The starting design was an antibody Fv, with heavy (HC) and light (LC) variable domains, directed at a carrier domain-containing protein from Pseudoalteromonas.

Target sequence: MATRESLLDYIQQFLEERGVLLASSSLESYNFVTEGALDSFEILTLTMGIEAHFSVEVSPELLLDEKNAIVGNLVSAVLGKA

Starting design: VH: QVQLQQSGADLVRPGASVKLSCTASGFTYSSYYIHWVKQRPEQGLEWIGRIAPNAGVQKYAPKFQDKATLTADTSSNTAYLQLSSLTSEDTAVYYCGRFDADASWGQGTTLTVSS VL: DIVMTQSQKLMSTSVGDRVSITCKASQIIDEPVAWYQQKPGQSPKPLIYLASKRYTGVPDRFTGSGSGTDFTLTINNVQSDDLADYFCLQFKSLPYTFGAGTKLELK

Computed backbone of the complex, before any changes:
Amino acid sequence: MATRESLLDYIQQFLEERGVLLASSSLESYNFVTEGALDSFEILTLTMGIEAHFSVEVSPELLLDEKNAIVGNLVSAVLGKA
Amino acid sequence: QVQLQQSGADLVRPGASVKLSCTASGFTYSSYYIHWVKQRPEQGLEWIGRIAPNAGVQKYAPKFQDKATLTADTSSNTAYLQLSSLTSEDTAVYYCGRFDADASWGQGTTLTVSS
Amino acid sequence: DIVMTQSQKLMSTSVGDRVSITCKASQIIDEPVAWYQQKPGQSPKPLIYLASKRYTGVPDRFTGSGSGTDFTLTINNVQSDDLADYFCLQFKSLPYTFGAGTKLELK
Repeated sequence: MATRESLLDYIQQFLEERGVLLASSSLESYNFVTEGALDSFEILTLTMGIEAHFSVEVSPELLLDEKNAIVGNLVSAVLGKA
Repeated sequence: QVQLQQSGADLVRPGASVKLSCTASGFTYSSYYIHWVKQRPEQGLEWIGRIAPNAGVQKYAPKFQDKATLTADTSSNTAYLQLSSLTSEDTAVYYCGRFDADASWGQGTTLTVSS
Repeated sequence: DIVMTQSQKLMSTSVGDRVSITCKASQIIDEPVAWYQQKPGQSPKPLIYLASKRYTGVPDRFTGSGSGTDFTLTINNVQSDDLADYFCLQFKSLPYTFGAGTKLELK
């Protein structure tokens, strides 16, 4: 079941696997595009991973909005589409 | 639509360094990455690394970490691949590209390292 | 690093045939796989991403399938224009890695 906490944990782990180590208090404001952390293929891998793990749809249109590269905004967008 | 234009073919001596360029056009520069790929004759594509020009952040394949240096000049929308201490194994075609749902690849730059 | 193995280096075919080109990953990657076509003297052309999604402009006779570790590019009704090298790419994790390629030629 997708919750804010479980989505944040998933994204944090995904970022950690790619060498991004963040305090939990810094996670929601982190912009994984402007920080250069994830390229477009990695973003596709993340969104497909969220879809598979949580059984939710992550619309391609979410990726067009630059604000959704901020972790907290992405989580909110995913939950808003429940 | 992004178009990627690469610098022309180059012939260099062993031990030298070379800097290859890749200029992007038709794109707002705020959030994209340039990847570099090496292709030797017969085939074999090897991912060298990528640069996020606005963030100034690079990631390299471990094999190329001591061979390649990726830089960018955001004012000219140009990414660069510098190769150092050239040997015959560096003779290859080098591509820049975007790896996404709208992928585009440059035309390639042939580098020949001649003894 | 994840190794992508294309066990067939060369495949001979005839126009009108159905051809399947395989790619096997050294560990589970699920869907982050792409396929590229390359003709002599040209840059690679994207065909498939996320294992099965066609890039814009790619004919529907090209289909991608597979998940986990086993991936297939299928070309139905092969045409002479399809004679090329074909490469898989994994983008599950860095470094991104390509298969060694499969050359498709007319018999």

All structures and changes in binding here came from computation, not experiment. Numbering runs sequentially along each chain, and residues without an HC or LC label belong to the target.

The heavy chain covered the target's Gly36–Asp39 loop. HC Tyr33 and HC Arg50 hydrogen-bonded to its backbone, HC His35 lay against Asp39, and HC Arg50 formed salt bridges with Asp39 and Glu42. On the adjoining helix, Phe41 sat among HC Phe99, LC Leu89, LC Phe91 and LC Tyr96. The light chain also covered Leu44, Thr45 and Met48.

## Design 1

Applied together, HC Y33Q, HC F99Y and LC F91N were predicted to be highly detrimental to binding. The variant could not be placed reliably, so its contacts were unknown. Losing the rings that lay against the target's loop and Phe41 may have hurt, but no swap could be singled out.

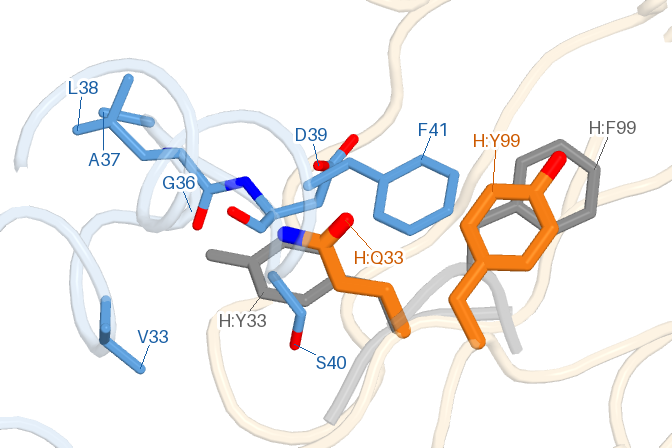
HC Y33Q and HC F99Y overlaid on the earlier pose near target Val33 and Gly36–Phe41, with old side chains gray, new ones orange and target residues blue. The close-ups each come from a single predicted structure, whose polar contacts are dashed; the text goes by what most predictions agree on, which may be fewer bonds.

## Design 2

For HC S31D, the predicted result was parity with the starting design. The CDR-H1 serine had only grazed target Val33, and aspartate made no lasting contact, suggesting that little depended on this position.

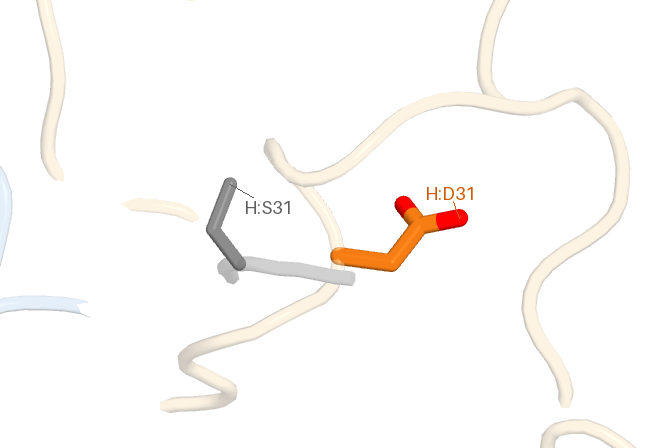
HC S31D, with the old binder overlaid on the new pose and no target residue near enough to draw.

## Design 3

HC H35R was predicted to leave the Fv a poorer binder. Histidine had rested against target Asp39, and the variant had no dependable pose. Although arginine could complement that acid, it may have been too long for the space.

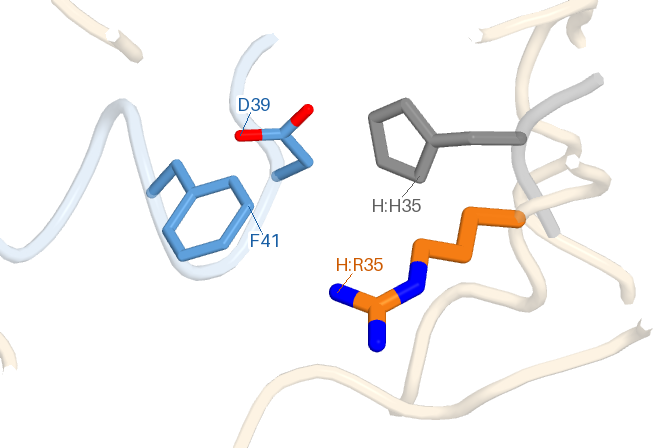
HC H35R beside target Asp39 and Phe41.

## Design 4

With HC F99W, LC L50R and LC F91Y, the Fv was expected to bind more weakly than the starting design. Its placement was uncertain. The swaps enlarged two rings around target Phe41 and put a charge where leucine had met Met48, so crowding or lost hydrophobic contact could have been responsible.

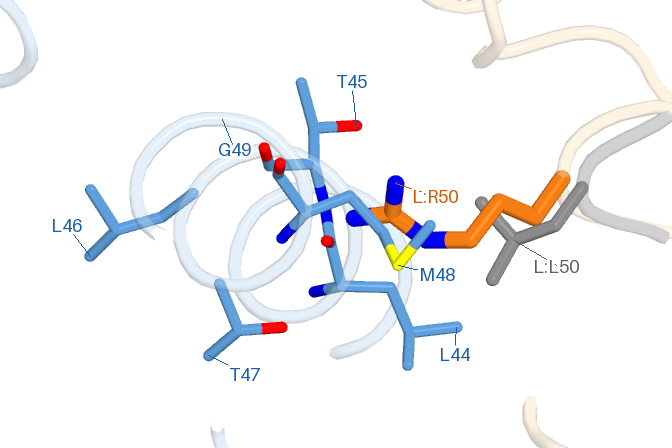
LC L50R overlaid on the earlier pose near target Leu44, Thr45 and Met48.

## Design 5

HC S31H was predicted to be neutral for binding. The larger histidine settled against target Val33 and Thr34, but extra contact at this edge brought no evident benefit, and the swap was not kept.

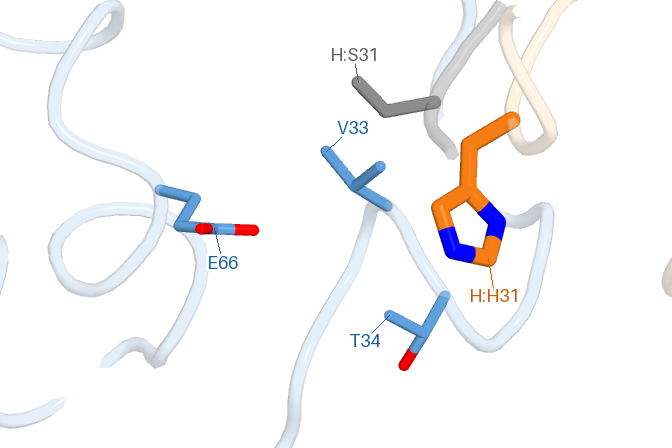
HC S31H near target Val33, Thr34 and Glu66.

## Design 6

Combining HC Y33F, LC Y49L and LC F91H gave predicted binding level with the starting design. HC Phe33 still covered the target's loop, without tyrosine's hydrogen bonds. LC Leu49 scarcely reached Leu44, and LC His91 stayed against Phe41 but lost the backbone hydrogen bond to Thr45. LC Lys92 also lost its bond to Arg18. None of the swaps was carried forward from this design.

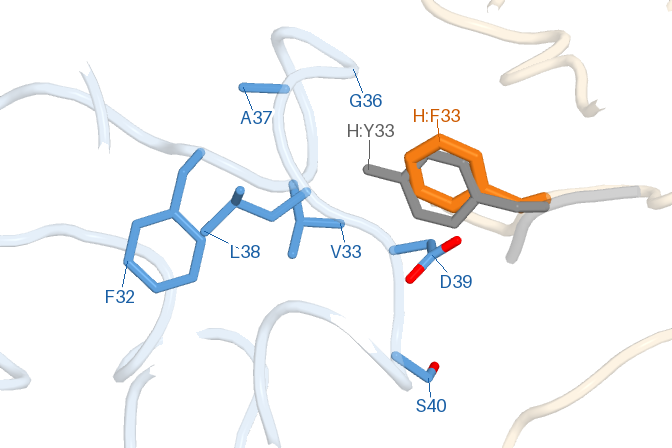
HC Y33F beside target Val33 and Gly36–Asp39.

## Design 7

On its own, HC Y33F was predicted to make a better binder, and it was kept. The ring stayed against target Gly36, Leu38 and Asp39, while the hydrogen bonds to the Val33 and Leu38 backbone disappeared. Perhaps those bonds had not repaid the cost of taking the hydroxyl out of water. The result also implied that the light-chain swaps in design 6 had together cancelled a gain.

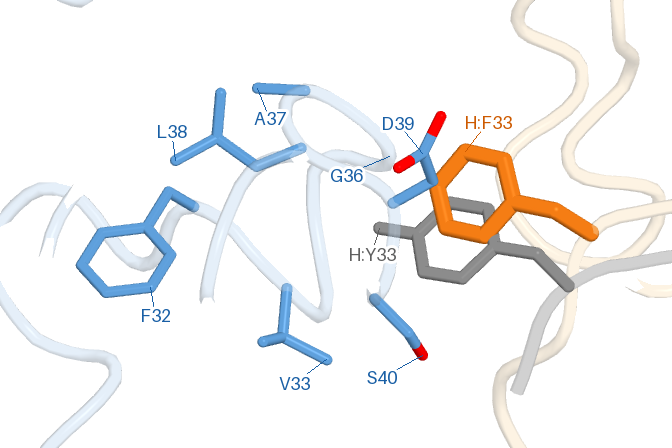
HC Y33F next to target Val33, Gly36, Leu38 and Asp39.

## Design 8

With LC Y96D, modelled binding was far weaker than in the best design so far. The CDR-L3 tyrosine had hydrogen-bonded to target Asp39 and lain against Phe41. Aspartate instead paired with Arg18 in a shifted pose, and HC Arg50 lost its salt bridge to Asp39. Removing the ring and introducing an acid beside Asp39 probably unseated the interface.

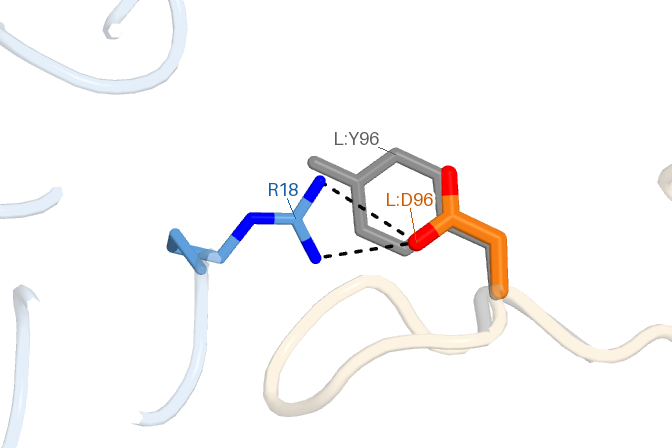
LC Y96D near target Arg18, with the old binder overlaid on the new pose.

## Design 9

Together, HC F99D, LC E31K and LC S93Q were predicted to benefit binding, and all three were carried forward. HC Asp99, in CDR-H3, kept contact with target Phe41 and hydrogen-bonded to the Ser40 backbone, despite the like charge of Asp39 nearby. HC His35 now touched Phe41 too. LC Lys31 lay against Met48, which glutamate had only brushed in the best design so far, while LC Gln93 had no regular partner.

Ser40 sits at the start of a helix, where exposed backbone NH groups often welcome a carboxylate. That may have helped, although the swaps were not tested separately.

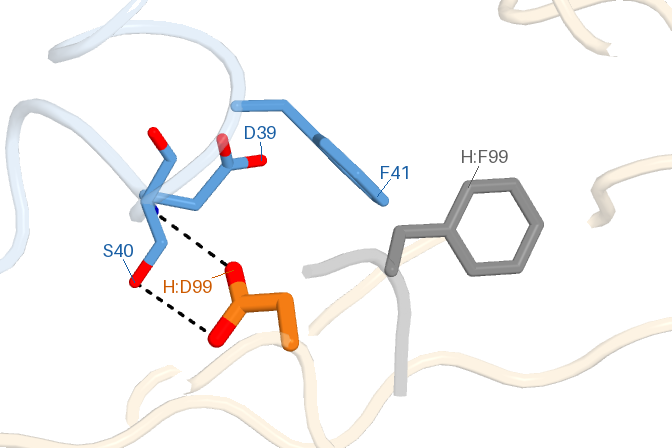
HC F99D beside target Asp39, Ser40 and Phe41.

## Design 10

For HC V57A, HC D99N and LC Y96T, the prediction was a large loss relative to the best design so far. No trustworthy pose emerged. HC Val57 had been marginal, but the other swaps altered the partner of target Ser40 and removed a ring from Asp39 and Phe41, either of which could have been costly.

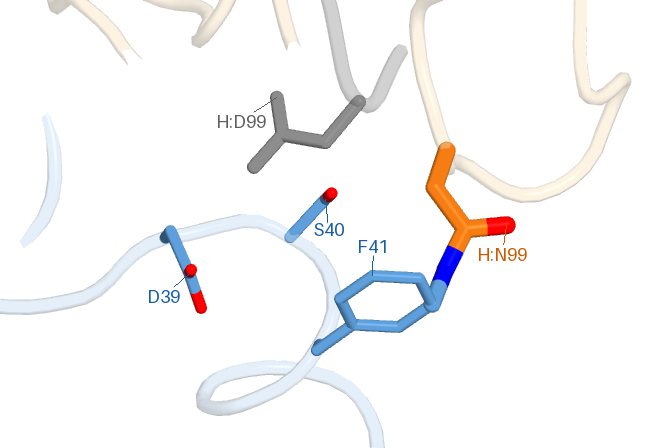
HC D99N near target Asp39, Ser40 and Phe41.

## Design 11

HC F33N, HC A55T and HC D99F were predicted to leave a poorer binder than the best design so far. In a shifted pose, HC Asn33 hydrogen-bonded to target Ala37, Asp39 and Glu42 but no longer covered Gly36 and Leu38. HC Phe99 touched Phe41 without bonding to Ser40, and HC Thr55 only skimmed the loop. The new polar contacts apparently did not make up for those lost.

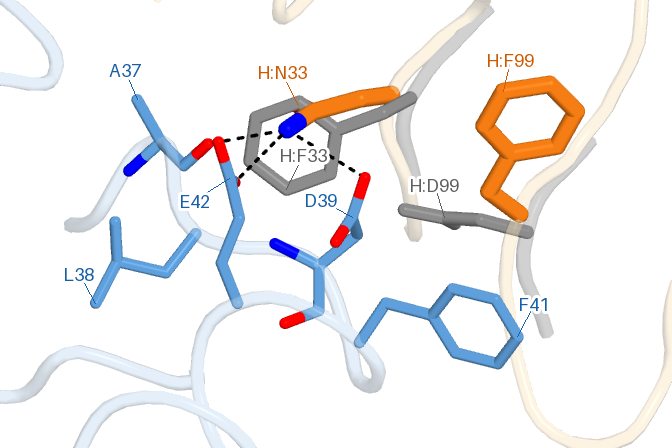
HC F33N and HC D99F near target Ala37–Asp39, Phe41 and Glu42, with the old binder overlaid on the new pose.

## Design 12

Carrying HC S31N, HC N54G and LC Y96R, the Fv was expected to bind much more weakly than the best design so far. Both heavy-chain positions had little or no target contact before or after. LC Arg96 formed a salt bridge with target Asp39 and touched Phe41, while HC His35 lost contact with Phe41. Even a complementary charge seemed a poor substitute for tyrosine, though this swap was not isolated.

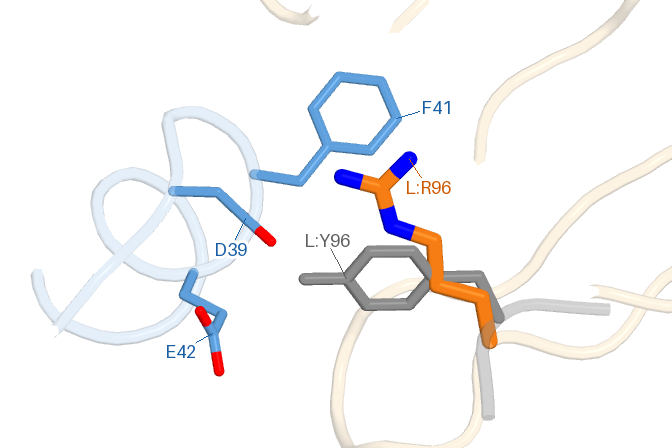
LC Y96R among target Asp39, Phe41 and Glu42.

## Design 13

HC F33I, LC F91L and LC L94S were predicted to harm binding severely. HC Ile33 retained target Asp39 but lost Gly36 and Leu38. LC Leu91 retained Phe41 but lost Leu44 and the backbone bond to Thr45, and LC Ser94 gave up a faint contact with Glu42. The aliphatic side chains probably could not match the broad coverage of the two rings.

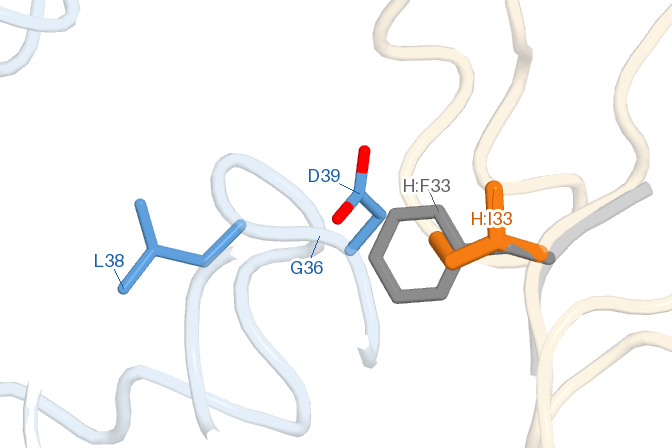
HC F33I beside target Gly36, Leu38 and Asp39.

## Design 14

For HC S31D, HC A103P and LC P32V, predicted binding was on a par with the best design so far, and the swaps were dropped. HC Asp31 gained contact with target Thr34, while LC Val32 met Thr45 more loosely than proline had. HC position 103 stayed clear of the target.

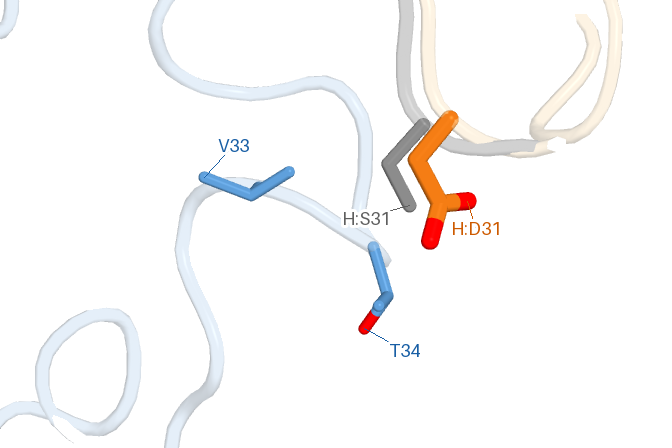
HC S31D near target Val33 and Thr34.

## Design 15

HC Y29S, HC A101L and LC L94R were predicted to make a better binder, and all were kept. In CDR-L3, leucine had hardly reached target Glu42, whereas LC Arg94 formed a salt bridge with it. HC Leu101 brushed Leu64, and HC position 29 had no lasting contact either way. The salt bridge was the most plausible source of the gain, although no variant tested it alone.

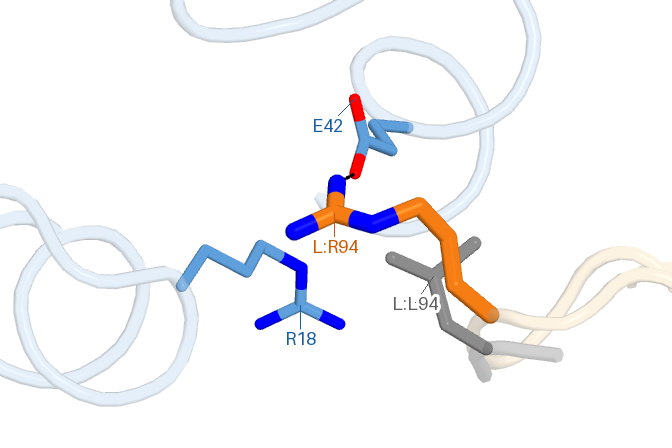
LC L94R near target Arg18 and Glu42.

## Design 16

With HC S31N, HC P53M and LC K92D, computed binding was weaker than in the best design so far. HC Asn31 rested against target Val33, and HC position 53 stayed out of contact. LC Asp92 lost the backbone hydrogen bond that lysine had made to Arg18, and formed no salt bridge in return. That loss, or reshaping of CDR-H2 without its proline, may have contributed.

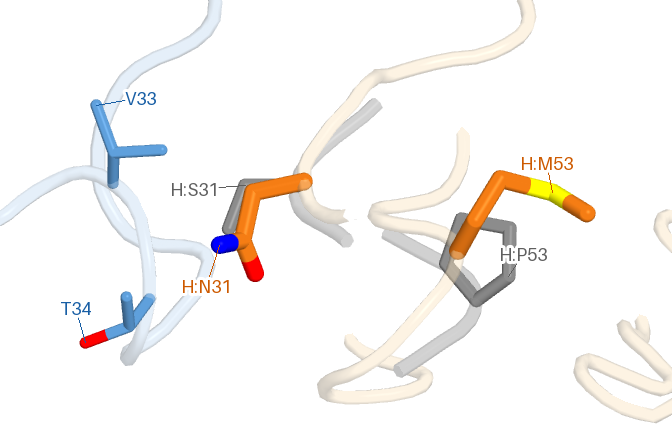
HC S31N and HC P53M, shown with target Val33 and Thr34.

## Design 17

HC R50D was predicted to be detrimental to binding. The CDR-H2 arginine had bonded to the backbone of target Gly36 and Ala37 and paired with Asp39 and Glu42. Aspartate lost all of this and put a like charge near Asp39. LC Arg94 picked up a salt bridge to Asp39, but that apparently could not replace the network.

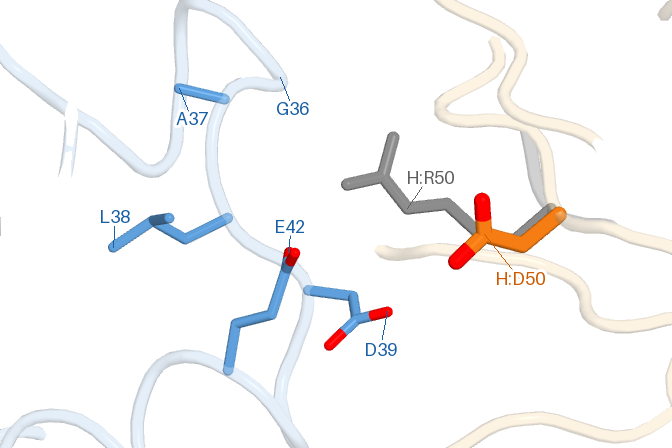
HC R50D beside target Gly36–Asp39 and Glu42.

## Design 18

For HC H35N, HC D99T and HC D100Q, the predicted result was a large loss. HC Asn35 lost target Phe41 and only grazed Asp39. Aspartate at HC position 99 had by now made several hydrogen bonds with Ser40, and threonine kept just the one from its own backbone. HC Gln100 moved closer to Ser40, seemingly too little to offset the thinner contacts at the centre.

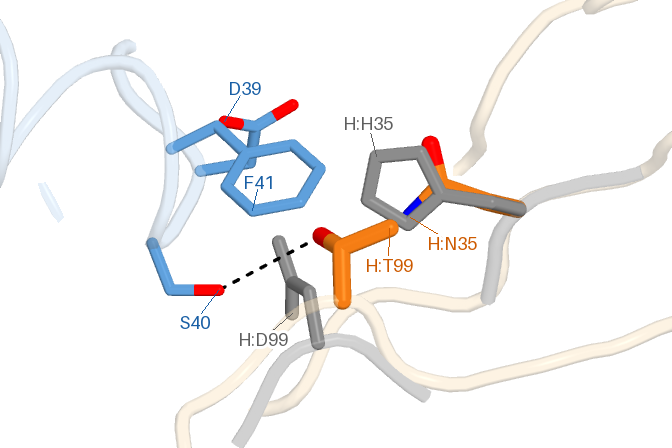
HC D99T and HC H35N near target Asp39, Ser40 and Phe41.

## Final design

Design 15 was the best overall, with a confidently modelled interface and far better predicted binding than the start. It carried HC Y29S, Y33F, F99D and A101L, and LC E31K, S93Q and L94R.

Final sequences: VH: QVQLQQSGADLVRPGASVKLSCTASGFTSSSYFIHWVKQRPEQGLEWIGRIAPNAGVQKYAPKFQDKATLTADTSSNTAYLQLSSLTSEDTAVYYCGRDDLDASWGQGTTLTVSS VL: DIVMTQSQKLMSTSVGDRVSITCKASQIIDKPVAWYQQKPGQSPKPLIYLASKRYTGVPDRFTGSGSGTDFTLTINNVQSDDLADYFCLQFKQRPYTFGAGTKLELK

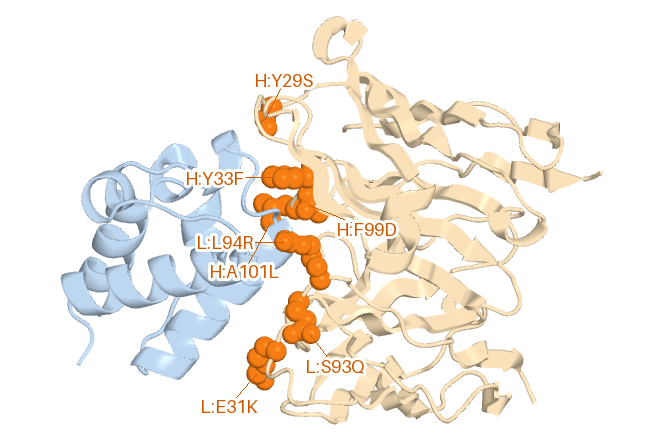
The final complex, with the target pale blue, the binder pale orange and side chains that differ from the start as orange spheres.

## What the target wanted

The predictions favored aromatic cover over the target's loop and Phe41. Phenylalanine beat tyrosine at HC position 33, and LC Tyr96 supplied both a ring and a hydrogen bond to Asp39. LC Phe91, LC Leu89 and HC His35 also surrounded Phe41, while LC Tyr49 and LC Leu50 extended the cover along the helix.

The target's Asp39 and Glu42 were best met by HC Arg50 and probably LC Arg94, while Ser40 appeared to suit the hydrogen bonding of HC Asp99. Support for the latter two came only from combined swaps. HC position 31 tolerated change without gain.

The predictions argued against acids at HC position 50 and LC position 96, and against replacing the central rings with non-aromatic side chains. Positive charge helped only in the right place, it seemed, since designs with arginine at HC position 35 or LC position 96 fared worse despite the neighboring Asp39.